User: My target is a UspA domain-containing protein from Actinomycetota: MNERQSVSSISRPILIAYDGSDFAKAAVREAADLFRGIRKAVVVTVFEPFASIPFFGAAGLPVEQKTAEELLHALRAGAERTAAEGCELARDGGLDAEPAVLEGTPVWEGIVNAAEEHDADLLVIGSRGLSGIKHVVLGSVAAAVAQHSRRSVLICHQR

The starting design is a 64-residue minibinder: MEKKEYDYLLKLDDGKPFKIKAIVEDGKIKTITMEDEDGNKILPYENKSAKEIYNRIIEKLEKQ

Predicted complex (target, then binder):
Amino acid sequence: MNERQSVSSISRPILIAYDGSDFAKAAVREAADLFRGIRKAVVVTVFEPFASIPFFGAAGLPVEQKTAEELLHALRAGAERTAAEGCELARDGGLDAEPAVLEGTPVWEGIVNAAEEHDADLLVIGSRGLSGIKHVVLGSVAAAVAQHSRRSVLICHQR
Amino acid sequence: MEKKEYDYLLKLDDGKPFKIKAIVEDGKIKTITMEDEDGNKILPYENKSAKEIYNRIIEKLEKQ
């Protein structure tokens, strides 16, 4: 009891959902403005896999329509480029950020799961708008994340 | 002369969401309020986590 050094607060990261949209870019800049020098961040892009690809196992597939594995690799690679873009934007704003990619269907569930995997205590998401009536202006992903997340959620909009 | 409006929706863990609304005119915060889902004004000092984010928003807006 009397031997305790000051208990270090382990700062859990914030998680920033990023899909490359202008709203997501604004959210990244907002997160940087609010948290640079204070919190680490993970910029996550979720991609949806194809549930079934009719060309898998079929003979004679064109080169650009190869196996489902090659198509999923291309989708993952695109998501990696998107996450890297968002991470670079966060870093330009002074935020200590790293990129992450996660496969998930639906996208909102992937975002919630990513926050759990990274032990983030705050999710930051951009929105088309917060004015007007109810959830109709939030966009389905942001609304679903706010509804289903057990971790804190900040949704940002600058008019 | 210049007016900017900022809206944030904040949900703390499993709590109900609330809005933080700020109006900035000529680089100064004109108003900043917290509202529940029904639009009723609420006090930021009753929740420590909300107070922390609220204060970070004020600090950010005052630096612009």

How does it sit?

Reply: Its first strand pairs with the target strand running from Val153 to His157, laying binder Tyr8 and Leu10 against target Leu154. The binder's helix meets the target around Glu30 to Ile38. All structures and binding changes here are computed, with no confirmation by measurement.

User: Is the E5S, R56K mutant predicted to bind worse than the start?

Reply: Yes, worse. Binder Ser5 keeps the backbone hydrogen bond to target Arg159 but loses the salt bridge, while Lys56 trades target Phe35 for Leu34. Either loss could matter. The start remains the parent sequence, the one that receives the next mutations.

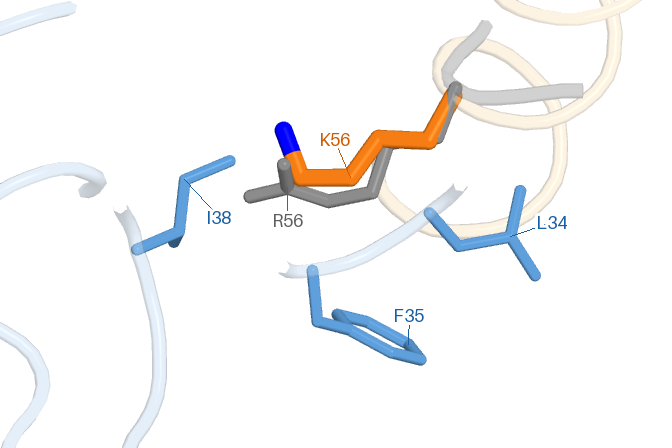
R56K beside target Leu34, Phe35 and Ile38, with the old side chain gray, the new one orange and target residues blue. Throughout, dashed lines are the polar contacts of just the one model drawn; a bond that most other predictions lack is treated as absent in the text.

User: Will the target be bound less tightly after Y45E and S49M?

Reply: No, far more tightly in the prediction, and this becomes the parent sequence. Binder Ser49 has no lasting contact, whereas Met49 reaches target Asp121 and Leu122; position 45 stays off the interface. Binder Glu52 gains a salt bridge to target Arg39, as binder Asp14 loses one to target Arg150. Methionine's long nonpolar chain plausibly helps, though neither mutation is tested alone.

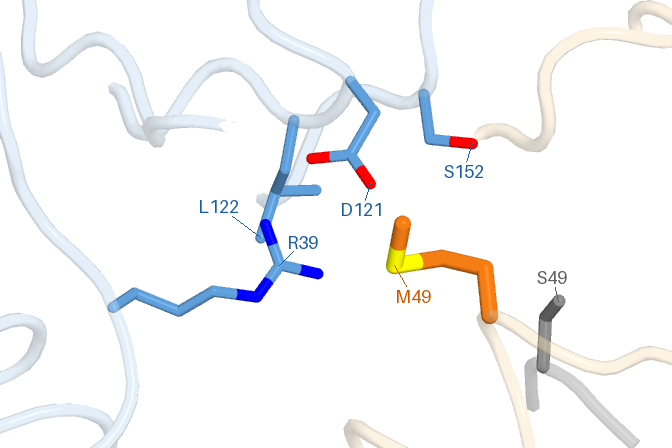
S49M with target Arg39, Asp121, Leu122 and Ser152.

User: Determine whether predicted binding rises after L10T and E52R.

Reply: No, it falls steeply, leaving no reliable binding pose. In the parent sequence, Leu10 rests on target Leu154 and Glu52 pairs with target Arg39. Threonine offers less nonpolar surface, and arginine may repel Arg39.

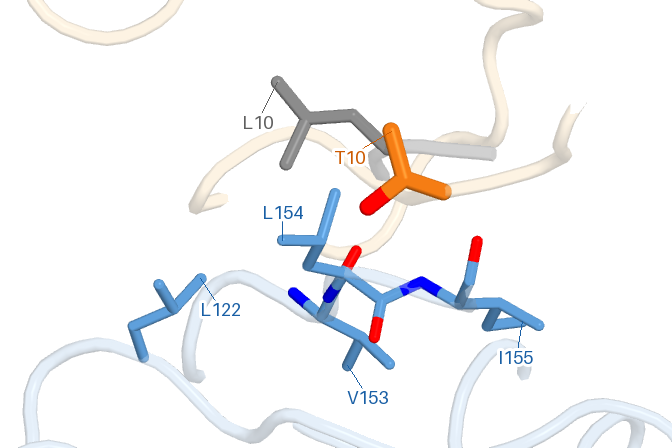
L10T overlaid on the parent pose, near target Leu122 and Leu154.

User: Is L10D with E52Q an upgrade or a downgrade?

Reply: A large predicted downgrade, again without a dependable pose. Binder Asp10 would put a charge against nonpolar target Leu154, and neutral Gln52 cannot form the salt bridge to target Arg39.

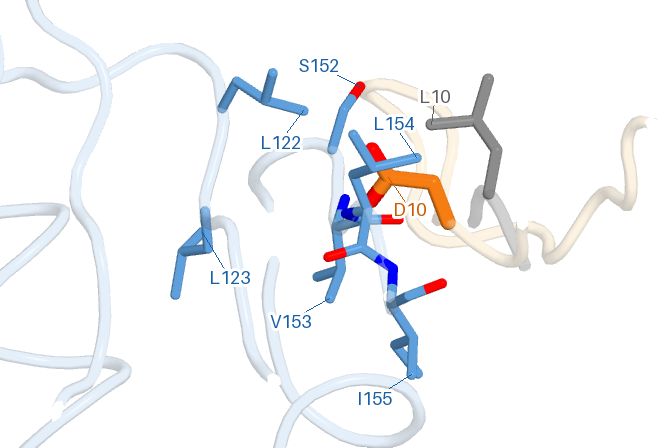
L10D overlaid on the parent pose, near target Leu122, Val153 and Leu154.

User: Imagine the parent sequence with only D13Y and M49L changed. How would affinity compare?

Reply: It is predicted to be lower. Binder Tyr13 adds contact with target Arg150, but Leu49 keeps only target Leu122, losing Asp121. Binder Lys11 also loses a hydrogen bond to target Ser149. Leucine's shorter reach may contribute.

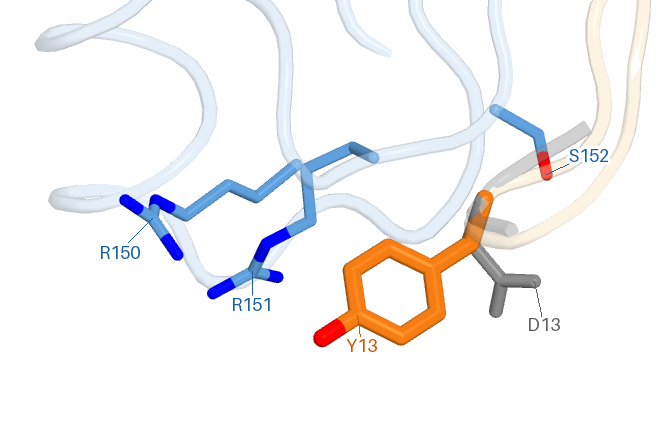
D13Y with target Arg150, Arg151 and Ser152.

User: What do M1Q and Y54W do to affinity?

Reply: They raise the computed affinity, and both are carried forward. Neither position holds a contact with the target, before or after. Binder Tyr6 now leans on target Gln158, but the contacts offer no clear explanation.

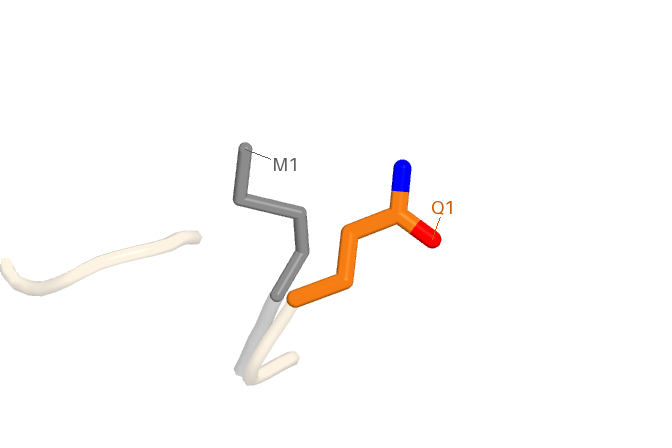
M1Q, with no target residue near enough to draw.

User: Does D7V with Y8L make a worse binder than the new parent sequence?

Reply: Yes, far worse by prediction. Binder Leu8 still lies against target Glu30, Leu154 and Cys156 but lacks tyrosine's hydrogen bond to Glu30. Binder Val7 only grazes target His157, losing the backbone pairing. A new hydrogen bond from binder Tyr6 to target Glu30 apparently cannot compensate.

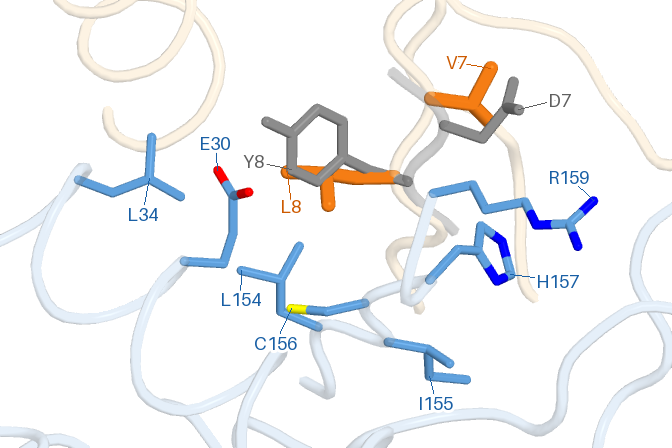
Y8L and D7V with target Glu30, Leu154, Cys156 and His157.

User: Will the target be held less tightly after K21H, A22G and E35K?

Reply: No, more tightly as modelled, so all three join the parent sequence. None of these binder positions has a stable contact beforehand, and afterward His21 merely brushes target Arg159. The contacts leave this gain unexplained.

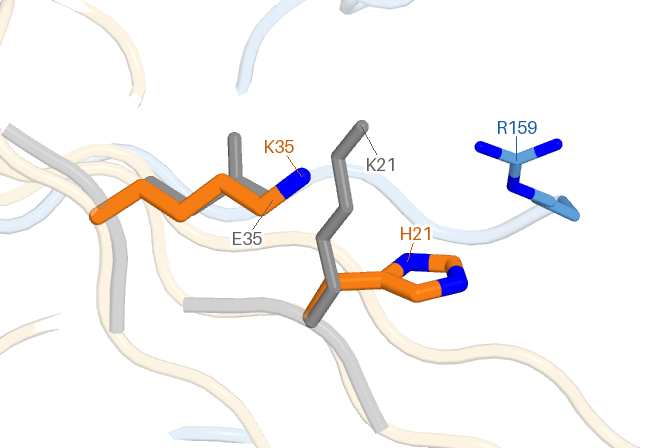
K21H and E35K with target Arg159.

User: Does binding rise after M49A and I53V?

Reply: No, predicted binding falls sharply. Binder Ala49 gives up target Asp121 and Leu122, only skimming Ser152. Binder Val53 keeps target Leu154 but loses Phe35. Shortening both side chains probably leaves the helix underpacked against the target.

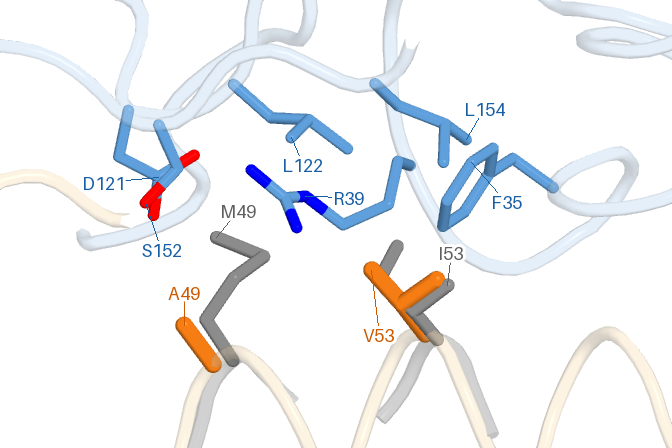
I53V and M49A with target Phe35, Asp121, Leu122 and Leu154.

User: Is I53V with K60Y an upgrade or a downgrade?

Reply: A predicted upgrade, and the new parent sequence. Binder Val53 again loses target Phe35. Binder Tyr60 covers target Glu30, Asp33 and Leu34 as lysine does, without the salt bridges, so its ring may suit that surface better. Since valine is tolerated here, M49A looks the likelier cause of the previous drop.

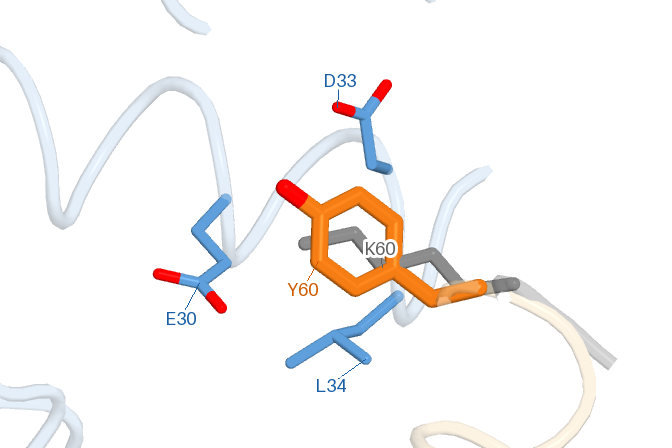
K60Y with target Glu30, Asp33 and Leu34.

User: Suppose only K11N and D13T are added. How would affinity compare?

Reply: Expected affinity is much lower. Binder Asn11 keeps its backbone pairing with target Val153 but loses lysine's packing and hydrogen bond at target Ala146, probably for lack of reach. Binder Thr13 still touches target Arg151 but drops the hydrogen bond to Ser152.

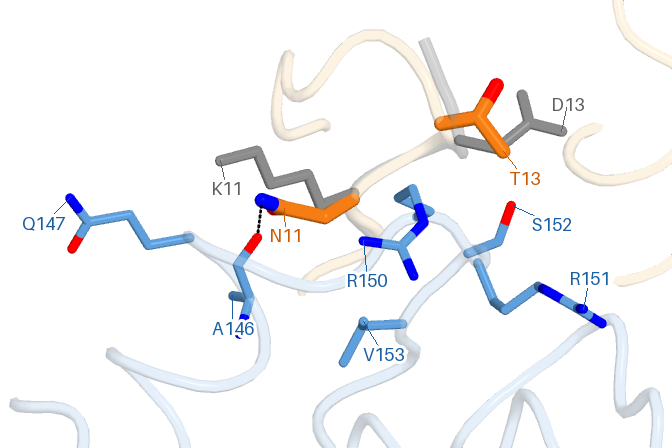
K11N and D13T with target Ala146, Arg151, Ser152 and Val153.

User: What do K11A, F18L and L43P do to predicted affinity?

Reply: They lower it. Binder Ala11 likewise keeps target Val153 and loses Ala146, again suggesting that lysine is useful. Binder positions 18 and 43 make no regular target contact either way, though these mutations could disturb the fold.

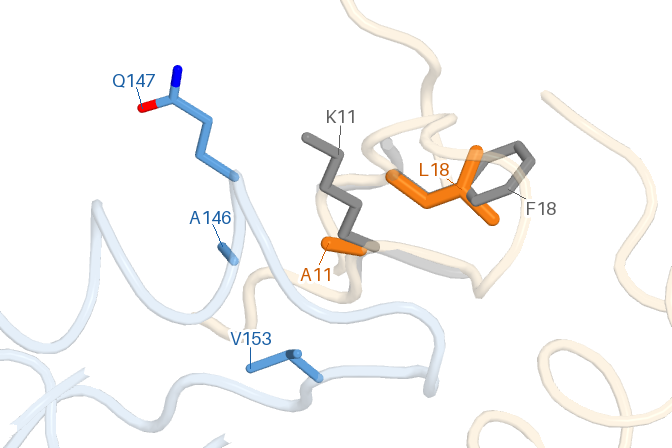
K11A and F18L with target Ala146, Gln147 and Val153.

User: Is the L9V, D13W, K19S mutant a worse binder than the parent sequence?

Reply: Yes, it is predicted to bind worse. Binder Val9 retains target Ile155, binder Trp13 retains target Arg151 and Ser152, and position 19 has no persistent partner before or after. The contacts do not reveal the cause.

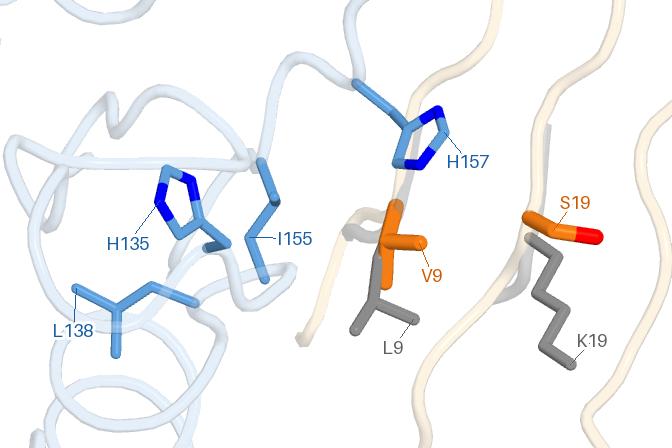
L9V and K19S with target Leu138, Ile155 and His157.

User: Will the target be bound less tightly after L10S, D13N and E52D?

Reply: Yes, far less tightly by prediction, and no trustworthy pose emerges. Small, polar Ser10 would cover target Leu154 poorly, and shorter Asp52 may struggle to reach target Arg39. Each mutant at binder position 10 also changes 52, so their effects cannot be separated.

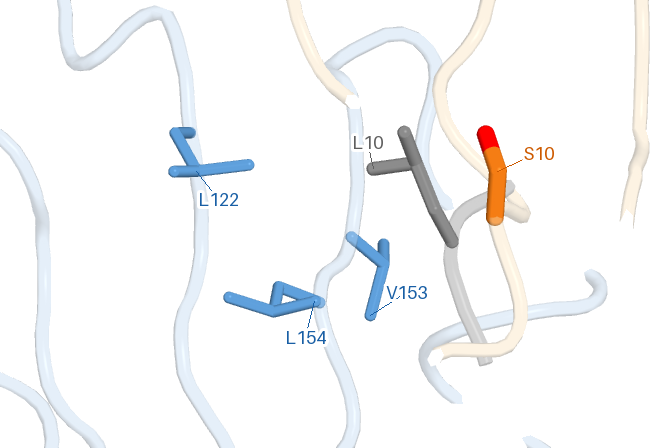
L10S overlaid on the parent pose, near target Leu122, Val153 and Leu154.

User: Determine whether binding rises after D13E and R56M.

Reply: No, computed binding falls. Binder Met56 still meets target Phe35 and Ile38 but loses arginine's packing on Leu34 and the hydrogen bond to its backbone, which methionine's side chain cannot donate. Binder Glu13 loses the hydrogen bond to target Ser152. Both may contribute.

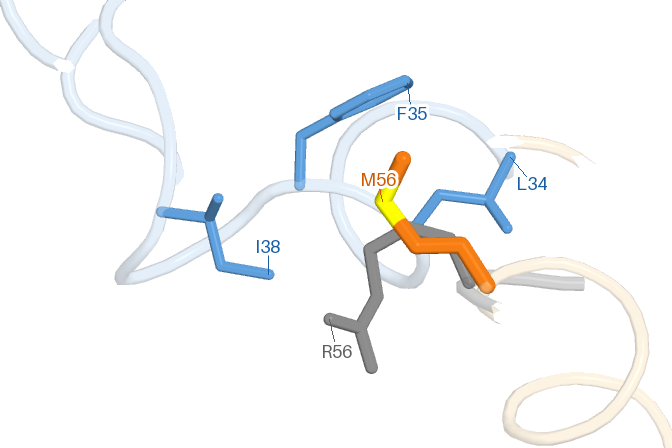
R56M with target Leu34, Phe35 and Ile38.

User: Is Y8N with M49S an upgrade or a downgrade?

Reply: A large predicted downgrade, with the binder's placement uncertain. Small polar side chains presumably cannot replace binder Tyr8 across target Glu30, Leu154 and Cys156, or binder Met49 against target Asp121 and Leu122.

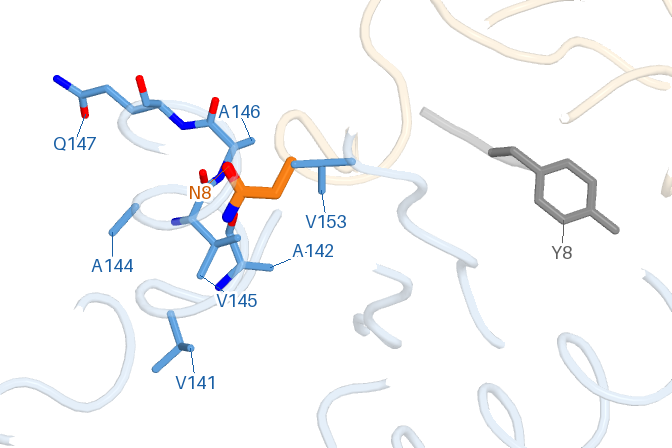
Y8N overlaid on the parent pose, with target Val145, Ala146 and Val153.

User: Which design is best overall?

Reply: The one carrying M1Q, K21H, A22G, E35K, Y45E, S49M, I53V, Y54W and K60Y: QEKKEYDYLLKLDDGKPFKIHGIVEDGKIKTITMKDEDGNKILPEENKMAKEVWNRIIEYLEKQ

It is predicted to bind far better than the start, with a confidently modelled interface.

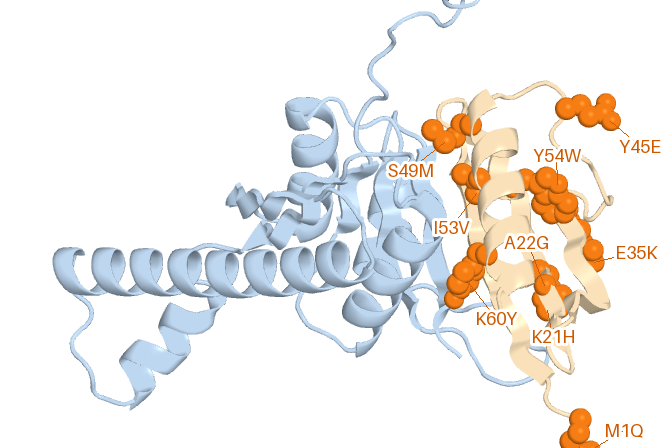
The final complex, with the target pale blue, the binder pale orange and side chains that differ from the start as orange spheres.

User: What does this target want from a binder?

Reply: The predictions favor a strand paired along target Val153 to His157. On that binder strand, Tyr8 supplies a ring for packing and a hydrogen bond to target Glu30. Nonpolar Leu9 and Leu10 cover target Ile155 and Leu154, and long Lys11 reaches target Ala146. Just beyond, the backbone of binder Asp13 bonds to target Ser152.

On the binder's helix, they favor long, nonpolar Met49 against target Leu122, acidic Glu52 opposite target Arg39, and Arg56 donating a hydrogen bond to target Leu34. Aromatic Tyr60, tested together with Val53, lies along the target's helix.

They disfavor mutants that shorten binder positions 8, 11 or 49, make position 10 polar while replacing Glu52, or break the strand pairing. Because the mutations come in groups, each single-residue preference remains an inference.